# Shaping a nanobody against a Corynebacterium substrate-binding protein

The starting design is a nanobody (VHH) with no well-defined predicted position on its target, the ABC transporter substrate-binding protein of Corynebacterium belfantii. Every structure and binding outcome here is computed, and none is measured.

Target sequence: MRDDLKTRGEKVPAEQRPSAYVGGFLSKGHTGSRGTHGAYPPLAAIGANNVAAPAGNKAVTVDIEDLVNWNPDVVFLTASNMNMIRDDVAARPQLYDEVAAFHNGKLYSQLPYNFYGANSEIAIADAYYAGTVLAPEAFSDIDPVKKFDEITELFLGKKLYADFEAAGLTFGKVEL

Starting nanobody: EVQLVESGGGLVQAGGSLRLSCVASGITLGNGFNAWYRQPPGNERDWVATILAEHTFYADSVKGRFTVSRDNAKNTLYLQMNSLEPEDTATYYCWDAKNNIWGQGTLVTVSS

Here is the predicted structure of the unmutated complex.
């Protein structure tokens, strides 16, 4: 699956790849969307242009000014941290409106991939979904829900998307 | 108000057992996605166990010794901890994935 993700991501020339950011990565404190990861594995797996790469290879909180300056085309937000994300945006509406992805509603979910250990299977599923958003032609045959169930069935012996959905953890466009 | 409140921690000898409880209020745990984490003194928070609907998952370090369960009639998440070792010393937190809500934690100290 990692080789398939890499091959599909390479179909988009580097200069045509939209810039991307993952937010809501940290749950500690009131970081909201400012919790990010410069080497976020789902984005790395598809060769995405992660604007937070200068922040390093660990989960960190960044300043809102960094996010404004990076100005990503697309933002991914972790589904498990949506309340804190909404609060953070509501506290700084003018600053978030300066970020093109927030202004234009280019906000999409990611499922947490480390809430039952370091689980590469969920990260792979997140990468496939991110690919359908960032490179829709290269991922045109991918149904993210079916792919999630294929991956969880293969690695964990069970199709788990319906259980994730019942727990409020879904792939999709995020409305703030 | 939405809260998770842990209880049942304390001092226990190695080889002993404890049962932690996490009572939810303001939300219904149901068939949801809930977990126990622990934070050893001076360390980062580590994942311990997860329950998702009827499925359970465990960190390798606790597999076979710990059991996570949920009682929906009491809206309570449990962690049964058996064969405790000094390395299990930590503050234990319960977590609700949907709302990203953590409890205040309950301290477990395992003495040799």
């Amino acid at each position: 699956m990692r080789d398939d993700l890499k091959t599909r991501g390479e179909k988009v020339p580097a200069e045509q790849r939209p810039s991307a950011y993952v937010g809501g990565f940290l749950s500690k404190g009131h970081t909201g969307s400012r919790g990010t990861h410069g080497a976020y594995p789902p984005l790395a797996a598809i060769g995405a242009n992660n604007v937070a790469a200068p922040a390093g290879n660990k989960a960190v909180t960044v300043d809102i000014e960094d996010l404004v300056n990076w100005n990503p085309d697309v933002v991914f937000l972790t589904a498990s941290n949506m309340n804190m994300i909404r609060d953070d945006v509501a506290a700084r509406p003018q600053l978030y409106d300066e970020v093109a992805a927030f202004h234009n509603g280019k906000l999409y979910s990611q499922l947490p991939y480390n809430f039952y250990g370091a689980n590469s299977e969920i990260a792979i599923a997140d990468a496939y979904y991110a690919g359908t958003v960032l490179a829709p032609e290269a991922f045109s045959d991918i149904d993210p829900v079916k792919k999630f169930d294929e991956i969880t069935e293969l690695f964990l012996g069970k199709k788990l998307y319906a259980d994730f959905e019942a727990a409020g953890l879904t792939f999709g466009k995020v409305e703030l | 108000e939405v809260q998770l409140v842990e209880s049942g921690g304390g001092l226990v000898q190695a080889g002993g057992s404890l049962r932690l409880s996490c009572v939810a209020s303001g939300i219904t745990l149901g068939n949801g996605f809930n977990a126990w984490y622990r934070q050893p003194p001076g360390n980062e928070r580590d994942w311990v166990a997860t329950i998702l609907a009827e499925h359970t998952f465990y960190a390798d370090s606790v597999k076979g010794r710990f059991t996570v369960s949920r009682d929906n009639a009491k809206n309570t998440l449990y962690l049964q901890m058996n064969s405790l070792e000094p390395e299990d010393t930590a503050t234990y937190y319960c977590w609700d994935a949907k709302n990203n809500i953590w409890g205040q934690g309950t301290l477990v100290t395992v003495s040799s």

Residues are numbered sequentially along each chain, not by an antibody scheme. Each mutant is built on and compared with the parent sequence, the best design so far. All mutations are in the binder, whose variable loops are CDR1, CDR2 and CDR3.

## 1. F57S

Problem: Binder F57, in CDR2, has no reliable partner in the starting model. What happens when a small, polar serine replaces its ring?

Solution: Predicted affinity falls. The nanobody's placement stays uncertain, so no contact explains the loss.

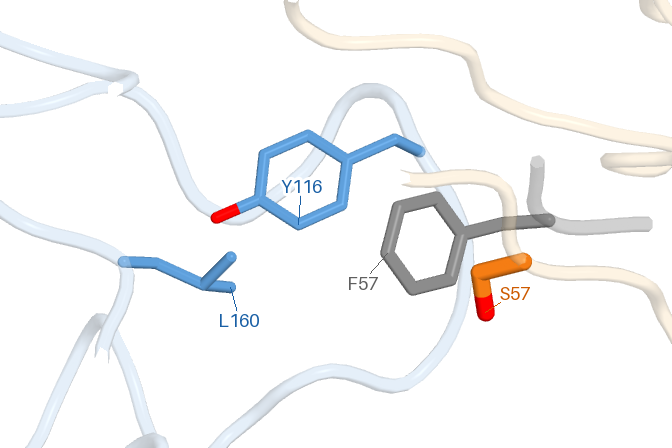
F57S near target Y116 and L160, with the old side chain gray, the new one orange and target residues blue. Throughout, dashed lines are the polar contacts of just the one model drawn; some don't hold up in repeat predictions, and the text doesn't count them.

## 2. F57R

Problem: How does a long, positively charged arginine fare at the same position?

Solution: It too is predicted to bind more weakly, with no settled pose. Both polar replacements lose, which suggests that the hydrophobic ring is useful.

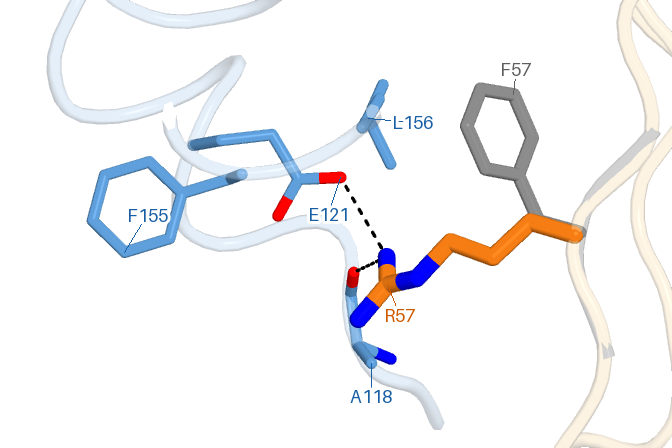
F57R in superimposed binders, with target A118, E121, F155 and L156.

## 3. L52W, H55F

Problem: Aromatic rings offer broad surfaces to bury. Do they help in place of binder L52 and H55, two CDR2 residues without defined partners?

Solution: The calculation disfavors the pair. No dependable pose emerges, and neither mutation can be blamed alone.

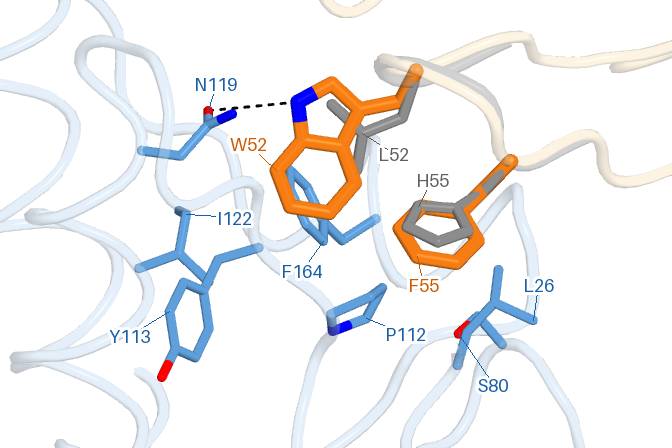
L52W and H55F in superimposed binders, with target residues including P112, Y113 and F164.

## 4. G32Y, F33Y

Problem: In CDR1, a flexible glycine gains a ring and its neighbor gains a hydroxyl. What do two tyrosines do?

Solution: Predicted binding is weaker, and the interface is too uncertain to show why.

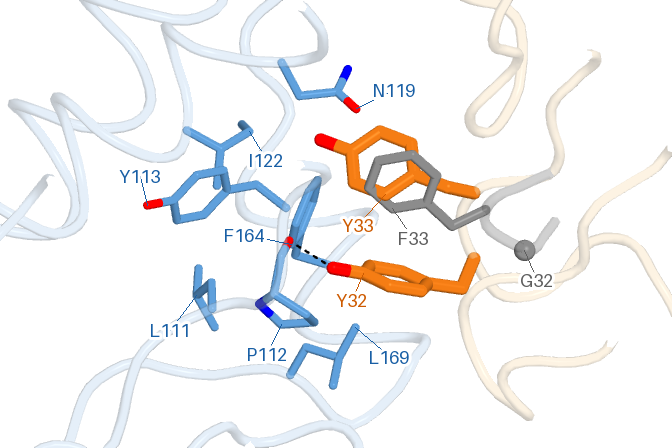
G32Y and F33Y in superimposed binders, with target residues including P112, F164 and L169.

## 5. G32E, N100R

Problem: What if CDR1 gains a negative charge and CDR3 a positive one?

Solution: Predicted affinity is lower. Neither charge can be assigned a target partner.

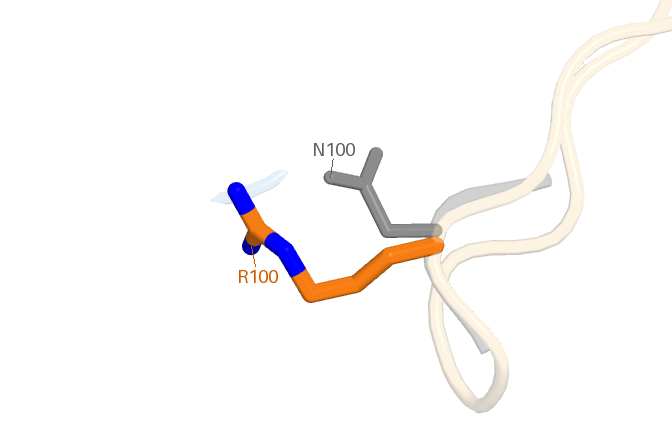
N100R in superimposed binders, with no target residue near enough to draw.

## 6. F33Y, L52F, A97T, N100S

Problem: This mutant puts hydroxyl groups into CDR1 and CDR3 and a ring into CDR2. Does changing all three loops help?

Solution: The mutant is predicted to bind more weakly. Its placement is unresolved, leaving the cause open.

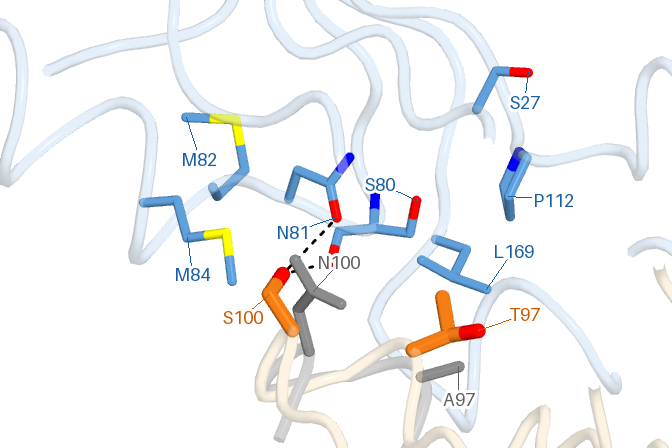
A97T and N100S, with target residues including S80, N81 and L169.

## 7. L52N

Problem: Asparagine is close to leucine in size, but polar. How does that exchange go in CDR2?

Solution: Predicted affinity falls. There are no trustworthy contacts to inspect, but this single mutation hints that leucine's nonpolar surface matters.

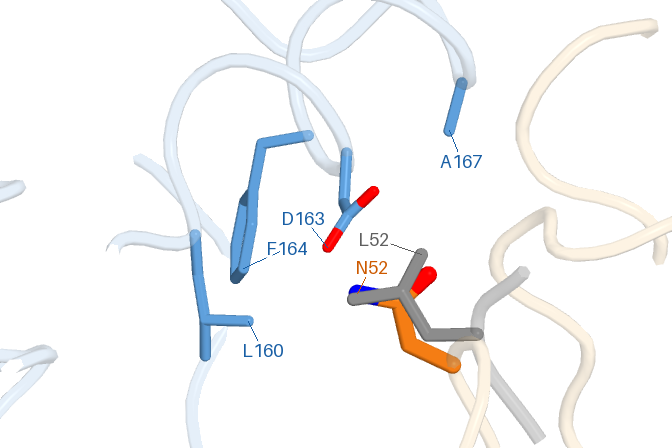
L52N, with target L160, D163, F164 and A167.

## 8. G32S, A53T, F57M, N99L

Problem: Two small residues gain hydroxyls, a CDR2 ring becomes a flexible methionine, and a CDR3 amide becomes a hydrophobic leucine. What is the net effect?

Solution: The combination is disfavored by the calculation, with no clear pose to explain it.

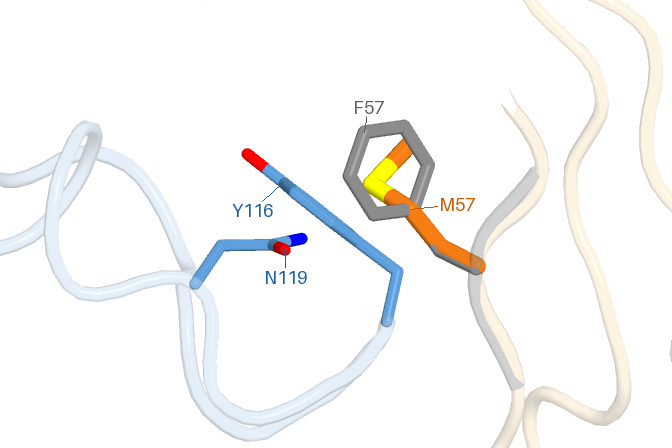
F57M in superimposed binders, with target Y116 and N119.

## 9. N100S

Problem: Binder N100, in CDR3, has no established contact. What does shortening it to serine do on its own?

Solution: Predicted affinity is about the same, so the starting design remains the parent sequence. S100 rests against target N83 and hydrogen-bonds to it through the binder's backbone. A modelled contact need not bring a gain.

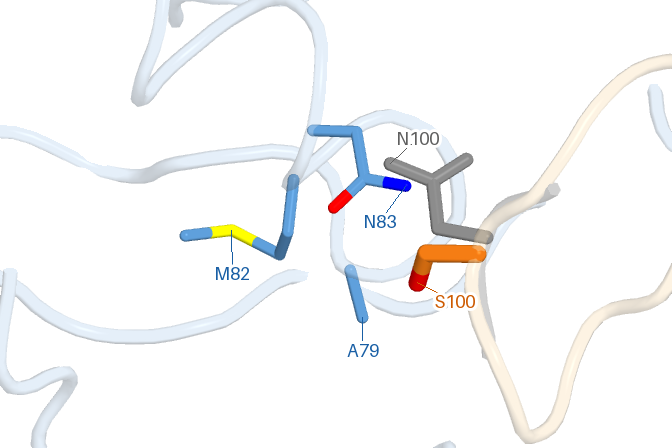
N100S in superimposed binders, with target A79, M82 and N83.

## 10. F33R, T50Y, L52F, N100R

Problem: Arginines enter CDR1 and CDR3 while two rings enter CDR2. Does the target welcome the charge and bulk?

Solution: Predicted binding is weaker. The mutant finds no consistent position, and the four effects cannot be separated.

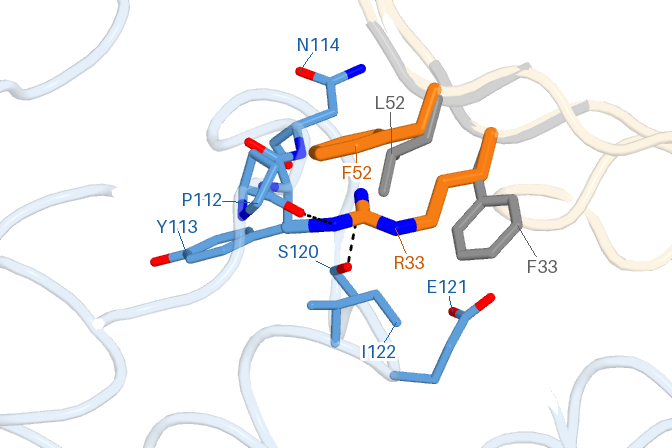
F33R and L52F in superimposed binders, with target residues including Y113, N114 and E121.

## 11. N99D

Problem: Binder N99, in CDR3, also lacks a defined partner. What happens when aspartate keeps its shape but adds a negative charge?

Solution: Predicted affinity rises, and this mutant becomes the parent sequence. D99 lies against target N83, a helix residue, and hydrogen-bonds to it. A carboxylate is a stronger acceptor than an amide, which may help anchor CDR3.

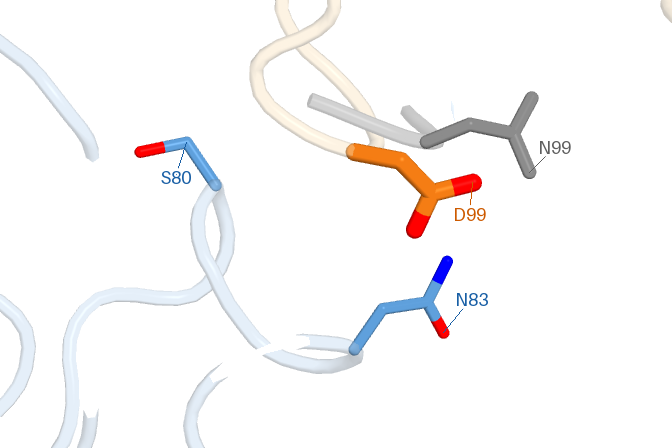
N99D, with target S80 and N83.

## 12. F33L, H55N

Problem: In the new parent sequence, binder F33 sits against target F164 and L169. Binder H55 hydrogen-bonds to target K158 and D163 and leans on K158 and L160. How do smaller residues fare at both positions?

Solution: The mutant is predicted to bind more tightly, and both mutations carry forward. L33 keeps the old partners and adds target F115, while N55 preserves the histidine's contacts. A branched leucine may fit this hydrophobic patch better than a flat ring, although neither mutation is tested alone.

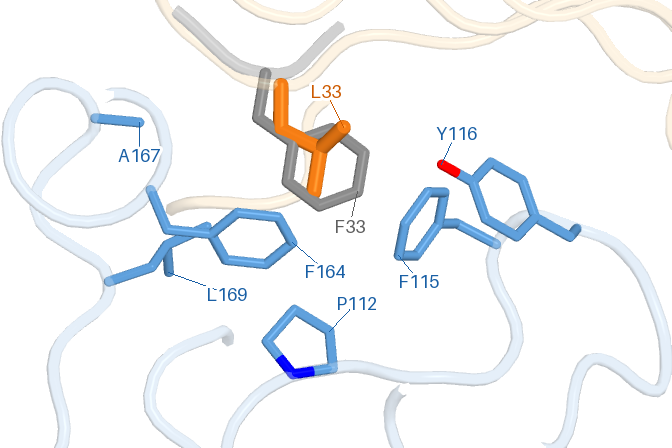
F33L, with target residues including F115, F164 and L169.

## 13. N31I, T50V, N55Q, D99S

Problem: Binder N31 grazes target A167, and binder T50 meets target F115 and Y116. Binder N55 hydrogen-bonds to target K158 and D163, as binder D99 does to target N83. What if the first two turn nonpolar, the third lengthens and the fourth loses its charge?

Solution: Predicted affinity falls sharply, and the pose is no longer reliable. Disturbing the hydrogen bonds of two loops at once is a plausible cause, but no single mutation is isolated.

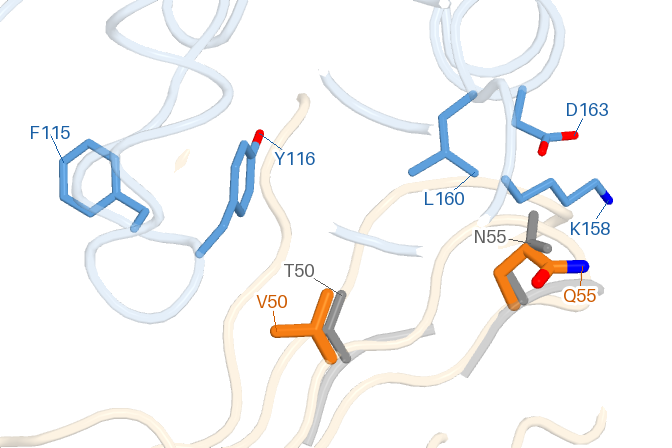
T50V and N55Q, with target F115, Y116, K158, L160 and D163.

## 14. F57L

Problem: Binder F57 now rests on target L156 and L160. Can leucine, smaller but still hydrophobic, do the same job?

Solution: Predicted affinity is lower. L57 keeps no lasting contact with the target, probably because it lacks the ring's reach. Serine and arginine also lose here, so both shape and nonpolar character seem to count.

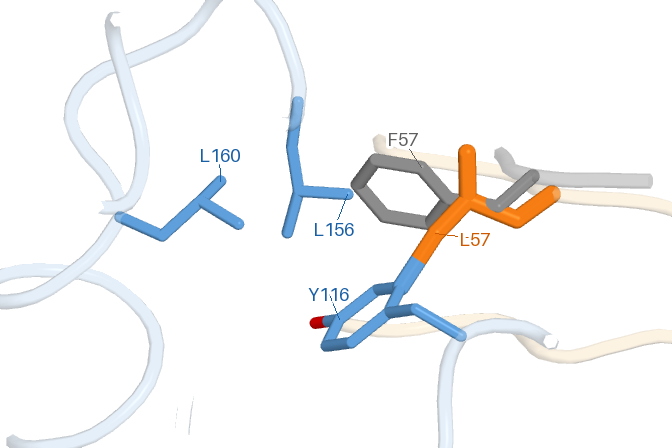
F57L, with target Y116, L156 and L160.

## 15. D99N, N100V

Problem: Binder D99 hydrogen-bonds to target N83, and binder N100 pairs backbone to backbone with target S80. What follows from restoring asparagine at 99 and placing valine at 100?

Solution: Predicted binding is much weaker. N99 only brushes N83, V100 lies against target N81 without the S80 bond, and binder K98 loses its contact with target G168. The loop appears to shift, perhaps through the lost charge, valine's restricted backbone, or both.

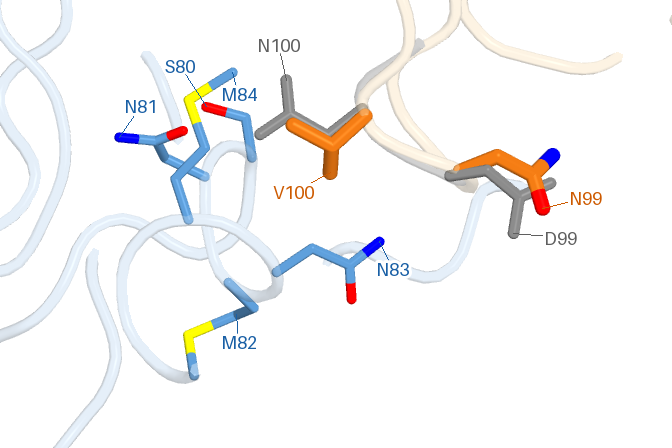
D99N and N100V in superimposed binders, with target S80 through M84.

## 16. L33Y, L52T, A53D, N55R

Problem: Binder L33 meets target F115, F164 and L169. In CDR2, L52 contacts target D163 and F164, A53 touches D163, and N55 bonds to D163 and K158. How do two hydroxyls and two charges fare here?

Solution: The calculation strongly disfavors this mutant, which has no dependable pose. Aspartate at 53 might repel target D163, and tyrosine might crowd the hydrophobic patch, but no contacts confirm either idea.

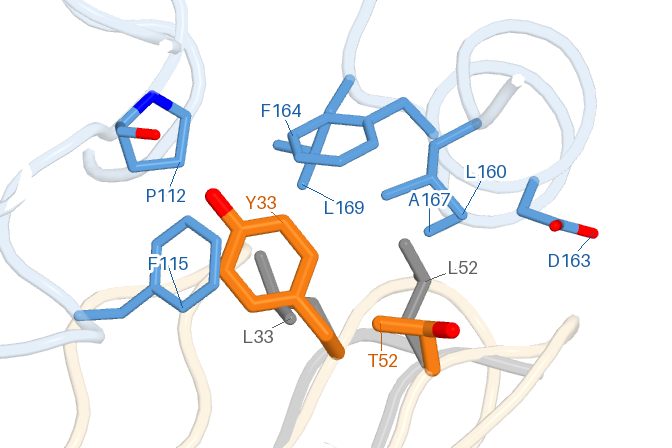
L33Y and L52T in superimposed binders, with target residues including F115, D163, F164 and L169.

## 17. G30K, L33M, N34H, A53G

Problem: Binder G30 and N34, in CDR1, make no persistent target contact. Binder L33 occupies the hydrophobic patch, and binder A53 touches target D163. What if the first two grow, leucine becomes methionine and alanine loses its methyl group?

Solution: Predicted affinity is higher, and all four mutations are kept. M33 retains target F115, F164 and L169, while K30, H34 and G53 have no stable partners. Flexible methionine may settle into the patch more comfortably, but the contacts do not explain the gain or show which mutation supplies it.

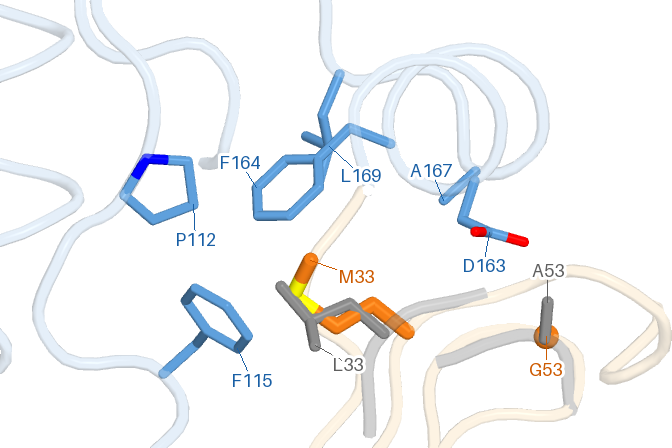
L33M and A53G, with target residues including F115, D163, F164 and L169.

## What this target wants from a binder

Mutant 17 is the best design overall, differing from the start by G30K, F33M, N34H, A53G, H55N and N99D. It is predicted to bind far more tightly than the starting nanobody, although confidence in its modelled interface is only moderate.

Final sequence: EVQLVESGGGLVQAGGSLRLSCVASGITLKNGMHAWYRQPPGNERDWVATILGENTFYADSVKGRFTVSRDNAKNTLYLQMNSLEPEDTATYYCWDAKDNIWGQGTLVTVSS

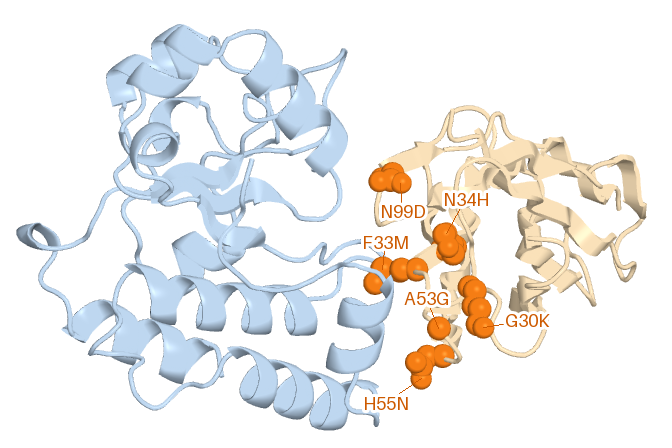
The final complex, with the target pale blue, the binder pale orange and side chains that differ from the start as orange spheres.

The predictions favor a hydrophobic center around target F115 and F164. Binder M33 touches both, binder L52 lies against target D163 and F164, and binder W95 meets F115. Binder W47, in the framework, covers the target loop from F115 to G117. Hydrogen bonds hold that loop's backbone, running from binder Y37 to target N114 and from binder W47 and T50 to target F115. The favored designs carry methionine or leucine at 33, leucine at 52, and phenylalanine at 57, where it reaches target L160.

Around this center, the predictions favor compact polar side chains: asparagine at 55 to bond with target K158 and D163, and aspartate at 99 to bond with target N83. Binder N100 touches target L26 and pairs with the backbone of target S80, while binder K98 rests on target G168.

Single mutations give the clearest guidance from the calculation: keep D99, avoid trading F57 for serine, arginine or leucine, and avoid asparagine at 52. Tyrosine or arginine at 33, rings at 52, long side chains at 55, and valine or arginine at 100 also appear only in disfavored mutants, but always alongside other mutations, so those warnings are less certain.